# Substitutions in a nanobody against a bacterial thioesterase domain

The surface this nanobody covers on its target, a bacterial thioesterase domain-containing protein, spans the N-terminal strand, a helix with its adjoining loop, and the C-terminal tail. It mixes exposed hydrophobic side chains with polar and acidic ones. All structures and binding effects here come from computation, not measurement.

Target: MPTIRVDEGYAEVVIAVRHDFLHAAGAVHGAVYFKALDDAAFFAVNSLVNDVFVLTVSFNIYLTRPISGGEMKATGQVVHRSQRLFIAQSRLLDSDGREIAWGSGTYMRSAIPLSPEVGYE

Starting nanobody: EVQLVESGGGLVQAGGSLGLSCSASGLDFNVNYMGWYRQAPGKQREFVARIRHSGGAKYADTVKGRFTISRDNAKNTVYLQMNSLKPEDTAVYYCSSLDPRGGEYWGQGTLVTVSS

This is the structural model for those sequences.
């Protein structure tokens, strides 16, 4: 279970590397990098939206260094907002603070309220 | 694993007050919406109140001004203070948690009975 911290327009996601994240060459699979980066950017955007679900529209990712153990820390920051559209950037760091990936994403307000399924108003 | 445990239910006379609490574990209290729903016999479960981590609260019209939701982030606990209770508030009250990515979690419920 990742640890998540959220401030207004900002988020951090910390994930311990598990053995089952590794592919046959012994490094963390790219899908795990993406999940961490997208989550950090998403929660940064979600911190600014209090009534509806937020959807990822697109995400560009750059994997710059392999990692096989320790922790990954993703940081996400909203860099643009309008009525329905948000752009956020995120960085992924290893335990030593070295950048191992980064990306940017576009997020939009949905029409789907954040209320749980029963009793939606 | 996610656990939501409600407590505080019971029998109360109309006009009285009752406080409910919900202890949460296995989830990140910083991002999840916490809330209360209720289900009276023979009726659909209905929204009562919800609260963001930052403290912003929303209420059903039928309980506004009488019920107050609050949270203690240090204790991973959400509360529902129910005042001016009416017989129509009789229901099983469920604690809920909504992950912004779509995960939904429910407690087992606590019965509140309001007698006339």

Numbering runs sequentially along each chain, not by an antibody scheme. Each mutant is compared with the parent sequence, the best design so far. Initially that is the starting nanobody, which the model cannot place reliably on the target.

## 1. R101H

R101H, in CDR3, is expected to hurt. Histidine is shorter than arginine and mostly neutral, but with neither binder reliably placed, the loss cannot be traced to a contact.

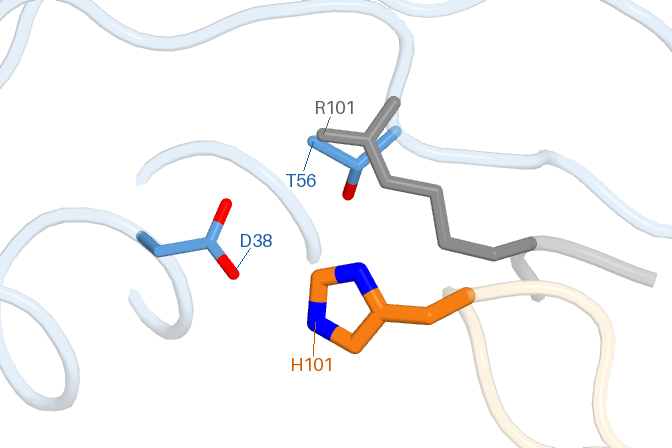
R101H near target D38 and T56, with the old binder overlaid on the new pose (old side chain gray, new orange, target blue). In every panel, a dashed line is a polar contact in that particular model; the text goes by what most predictions agree on, which may be fewer bonds.

## 2. R101K

With R101K, the prediction is essentially unchanged. Lysine keeps a long, positive side chain, which may be what this position needs. Placement remains uncertain, and the parent stays.

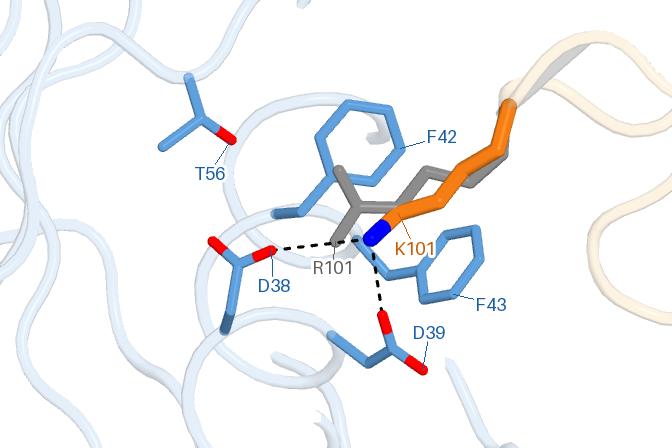
R101K with target D38, D39, F42, F43 and T56.

## 3. L98Q/G102F

The CDR3 pair L98Q/G102F scores below the parent sequence. One substitution makes a hydrophobic position polar, and the other replaces flexible glycine with a bulky ring. Either could be responsible, and there are no dependable contacts to consult.

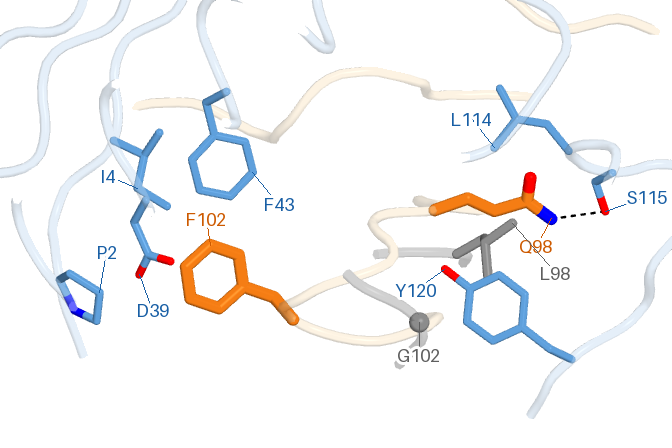
L98Q/G102F with target P2, I4, D39, F43, L114, S115 and Y120.

## 4. Y33P

Y33P, in CDR1, is a predicted loss. Proline removes the aromatic ring and hydroxyl and constrains the backbone. The binding geometry is too uncertain to say which matters.

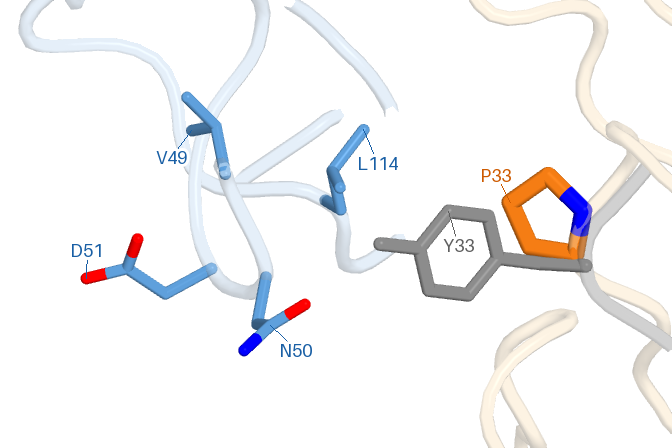
Y33P with target V49, N50, D51 and L114.

## 5. R101Y

The R101Y mutant ranks lower, again without a reliable placement. Tyrosine, like histidine, gives up the flexible positive side chain that lysine preserves, so bulk alone seems no replacement.

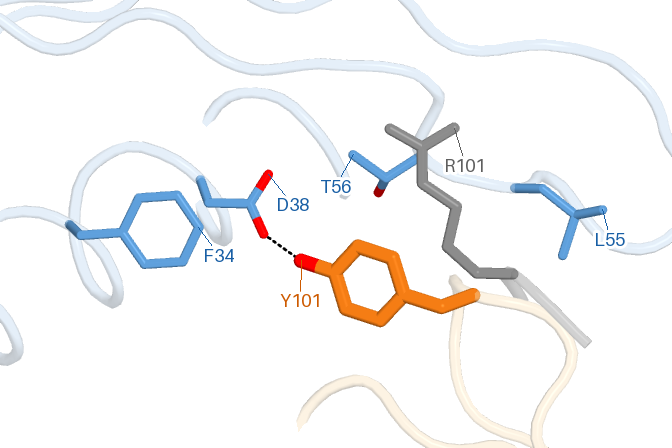
R101Y near target F34, D38, L55 and T56, with the old binder overlaid on the new pose.

## 6. N30D/R101T

The modelled interaction gets weaker with N30D/R101T. CDR1 gains a negative charge while CDR3 loses a positive one, which may suit this acidic surface poorly. The pose is unresolved, and the two effects cannot be separated.

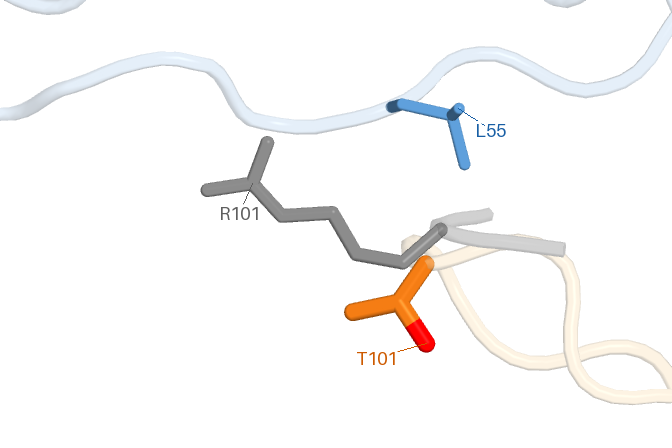
R101T near target L55, with the old binder overlaid on the new pose.

## 7. L98H

L98H is expected to hurt binding. A polar ring replaces a branched aliphatic side chain in CDR3, though no trustworthy contacts show what that disturbs.

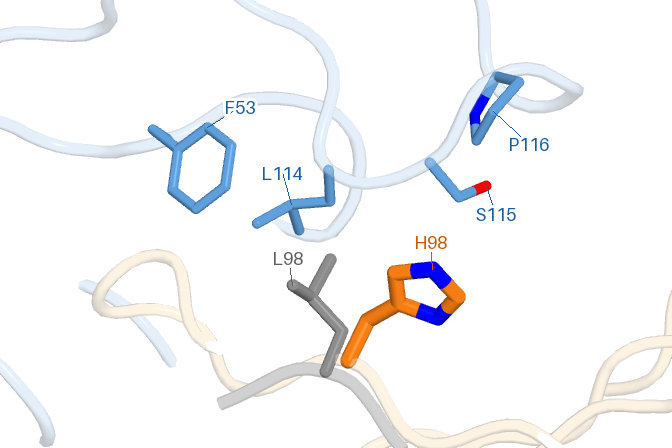
L98H with target F53, L114, S115 and P116.

## 8. L98Y

L98Y also scores below the parent. The pose is still unsettled, but the losses with both histidine and tyrosine suggest that leucine's shape or wholly nonpolar character matters.

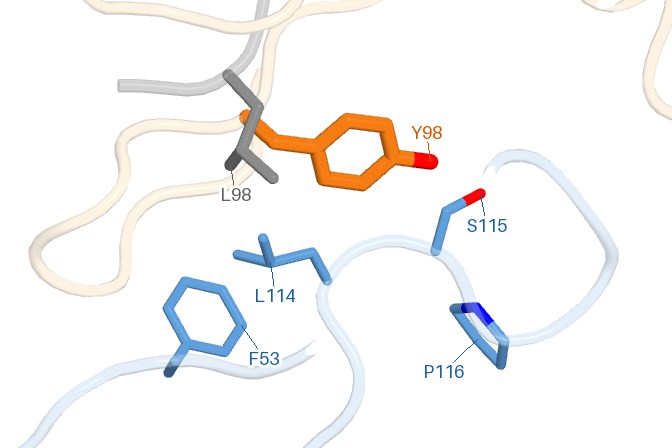
L98Y with target F53, L114, S115 and P116.

## 9. R101Y/E104L

Combining R101Y/E104L in CDR3 gives a predicted loss, with no dependable placement. R101Y already ranks lower alone, so this says little about E104L except that it does not rescue the mutant.

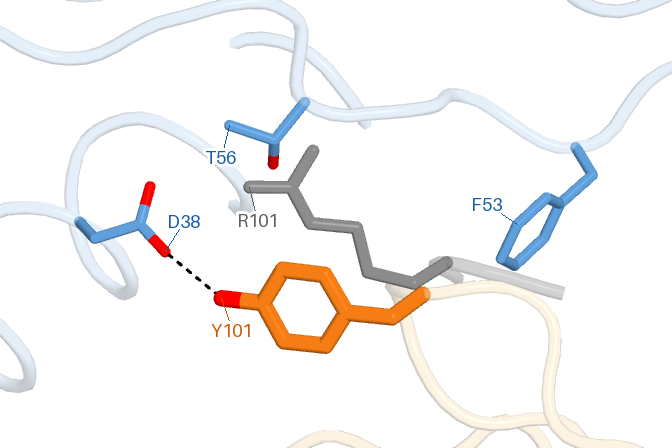
R101Y near target D38, F53 and T56, with the old binder overlaid on the new pose.

## 10. D28N

D28N, in CDR1, brings a predicted gain and becomes the parent sequence. The model now settles on a pose, in which N28 hydrogen-bonds to the backbone of target P2 and rests against target I4. Asparagine is about the size of aspartate, but its neutral amide can donate a hydrogen bond to a backbone carbonyl. That ability, or shedding a negative charge near a hydrophobic residue, may explain the gain.

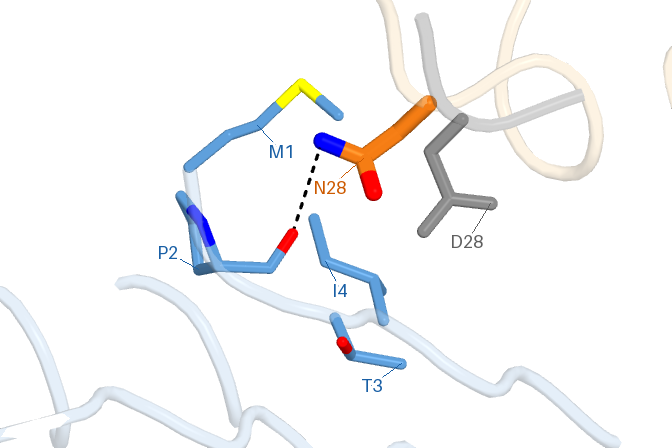
D28N with target M1, P2, T3 and I4.

## 11. L98E

L98E ranks lower than the new parent. L98 nestles against target F53 and L114, whereas with glutamate the binder no longer has a reliable pose. A charge is probably costly in this hydrophobic spot, and a snug fit for leucine would also account for the earlier losses with polar or ring-shaped replacements.

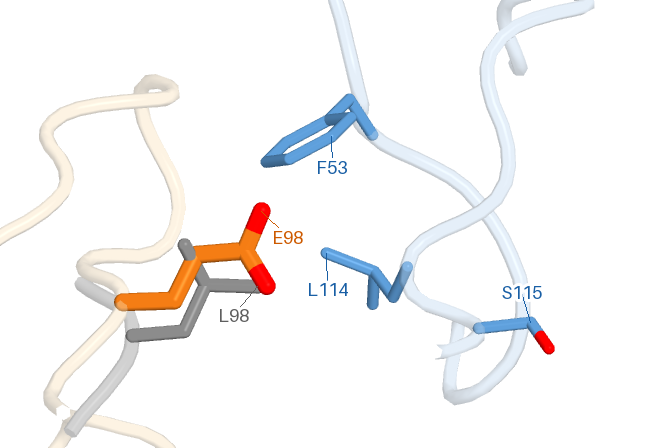
L98E with target F53, L114 and S115.

## 12. R50K

R50K, in CDR2, scores about level with the parent and is not kept. Arginine only grazes target L114, and lysine grazes L114 and S115, while binder W106 picks up contact with target V118. Exchanging one lightly engaged positive side chain for another appears to matter little.

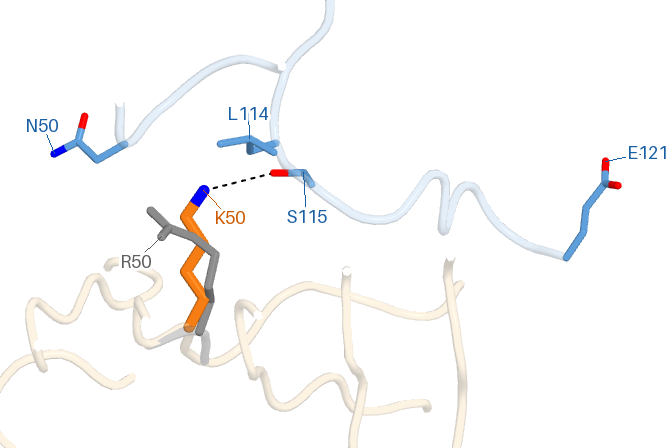
R50K with target N50, L114, S115 and E121.

## 13. H53W

The modelled interaction gets stronger with H53W, and this CDR2 substitution is carried forward. Histidine only brushes target N46, but tryptophan lies against target V6, D7 and S47. Its larger ring reaches both the N-terminal strand and the helix, plausibly covering surface that histidine leaves exposed.

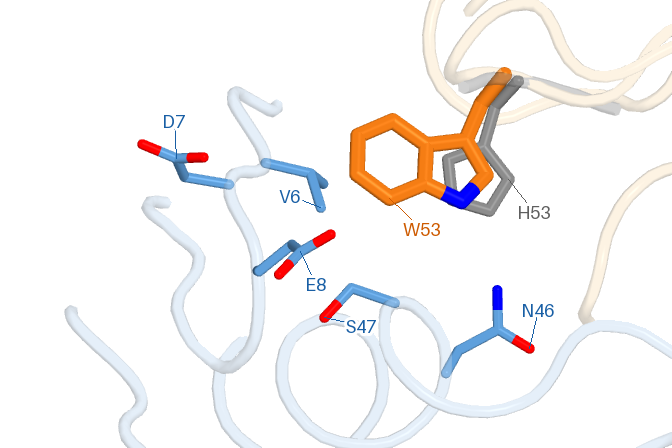
H53W with target V6, D7, E8, N46 and S47.

## 14. R52N/S54N

R52N/S54N, flanking that tryptophan, scores above the parent and replaces it. Position 52 goes from firm to marginal contact with target N50, and position 54 from no consistent contact to a light touch on target E8.

The more substantial additions are elsewhere. Binder Y33 hydrogen-bonds to target N46, binder R50 bonds to the backbone of target N50, and binder W53 extends onto target E8. The pair may let its neighbours seat better, though neither substitution can be credited alone.

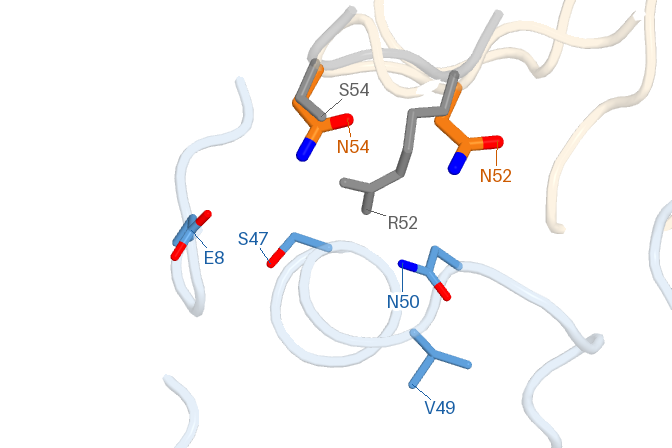
R52N/S54N with target E8, S47, V49 and N50.

## 15. D99H

D99H, in CDR3, is expected to help and joins the parent sequence. Aspartate makes only glancing contact with target F53, while histidine sits against target F43. A mostly neutral ring likely suits this aromatic patch better than a carboxylate.

Binder framework residue Y37 also gains a hydrogen bond to the backbone of target P116 and contacts with target V118 and G119. Binder V31 loses contact with target V6.

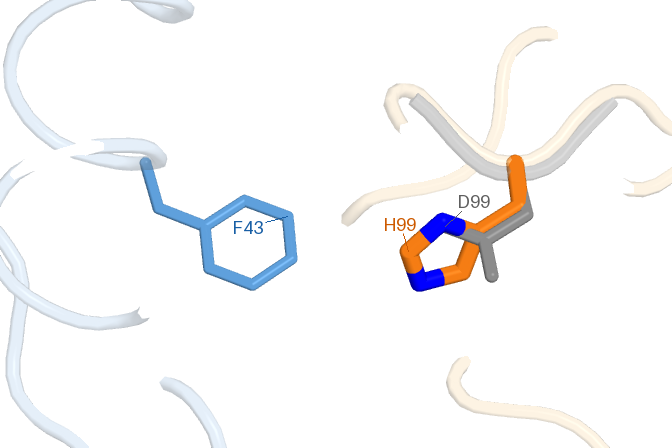
D99H with target F43.

## 16. E104V

The modelled interaction weakens with E104V, so the parent stands. In CDR3, E104 lies against target Y120 and hydrogen-bonds to its backbone. Valine, short and nonpolar, keeps no lasting contact.

Binder R50 gains a bond to the backbone of target L114, but the framework loosens: Q44 loses its contact with target V118, R45 its bond to that residue's backbone, and F47 its contact with target S115. Glutamate may help hold the target's tail against the framework.

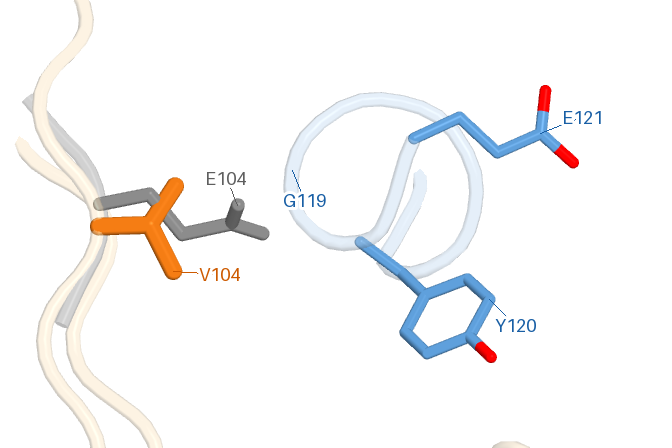
E104V with target G119, Y120 and E121.

## 17. Y33W

Y33W produces a large predicted loss and is dropped. Tryptophan keeps tyrosine's contact with target L114 and adds target N50, but forfeits the hydrogen bond to target N46.

Contacts along the tail rearrange too. Binder Y37 and E104 now lean on target P116, and binder L98 on target S115. However, Y37 loses its bond to the P116 backbone and its contact with target G119, and binder Q44 leaves target V118. Proline also lacks the hydroxyl and also ranks lower, so tyrosine's particular size and bonding ability seem important.

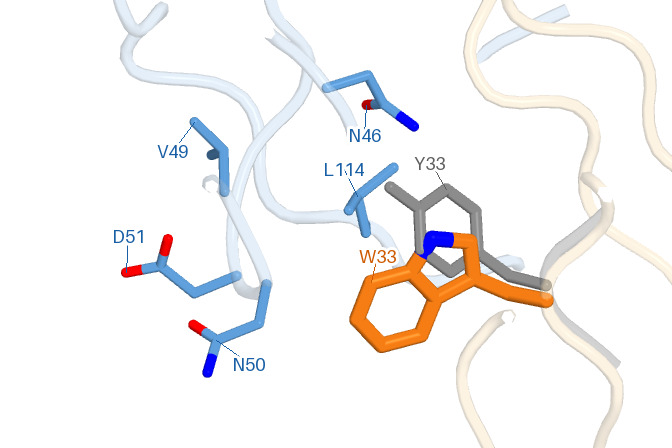
Y33W with target N46, V49, N50, D51 and L114.

## 18. Y33W/N52D

Y33W/N52D ranks far below the parent. W33 again contacts target N50 and L114 without the bond to N46, while D52, like asparagine, only skims target N50. Binder Y37 loses target V118 and G119, and binder Q44 loses V118. Y33W is sufficient for a large predicted loss, so the effect of N52D is unclear.

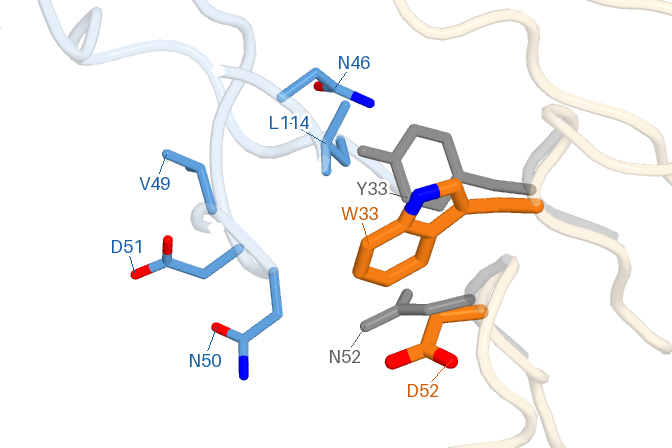
Y33W/N52D with target N46, V49, N50, D51 and L114.

## What the target wants from a binder

The best design is mutant 15, carrying D28N/R52N/H53W/S54N/D99H. It ranks far above the start, with a confidently predicted interface.

Final nanobody: EVQLVESGGGLVQAGGSLGLSCSASGLNFNVNYMGWYRQAPGKQREFVARINWNGGAKYADTVKGRFTISRDNAKNTVYLQMNSLKPEDTAVYYCSSLHPRGGEYWGQGTLVTVSS

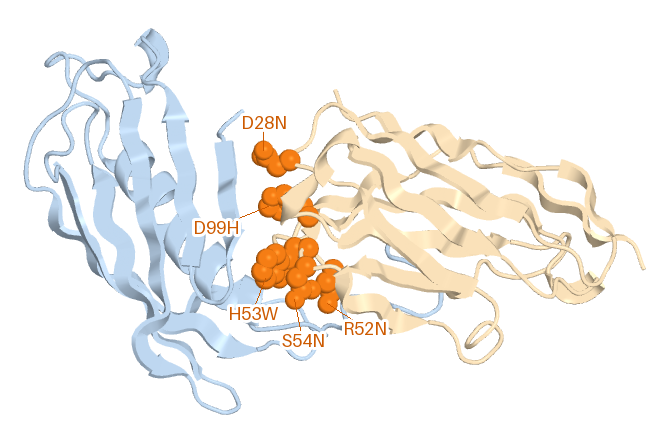
The final complex, with the target pale blue, the binder pale orange and side chains that differ from the start as orange spheres.

At the target's N-terminus, the predictions favor a neutral amide at binder position 28. In the final model it contacts target M1 and I4, although the earlier bond to P2 is absent. Binder N30 bonds to the backbone of target I4, and binder V31 touches target I4 and F43. A large aromatic at binder position 53 bridges target V6, D7 and E8 to S47, with its flanking asparagines favored as a pair.

Along the helix, the predictions favor binder H99 against target F43, beside binder P100, and Y33 bonded to target N46. Position 101 appears to need a long positive side chain. R101 forms salt bridges with target D38 and D39, contacts F42 and bonds to T56, though its replacements were tested only before a pose emerged.

The target's tail is held by binder L98, against F53, L114 and Y120, and by binder E104, bonded to the Y120 backbone. Binder R50 and framework residues Y37, Q44, R45, F47 and W106 complete the modelled grip, with R45 forming a salt bridge to target E121.

The predictions argue against acids at binder positions 28, 98 and 99, rings at 98, histidine or tyrosine at 101, valine at 104, and proline or especially tryptophan at 33.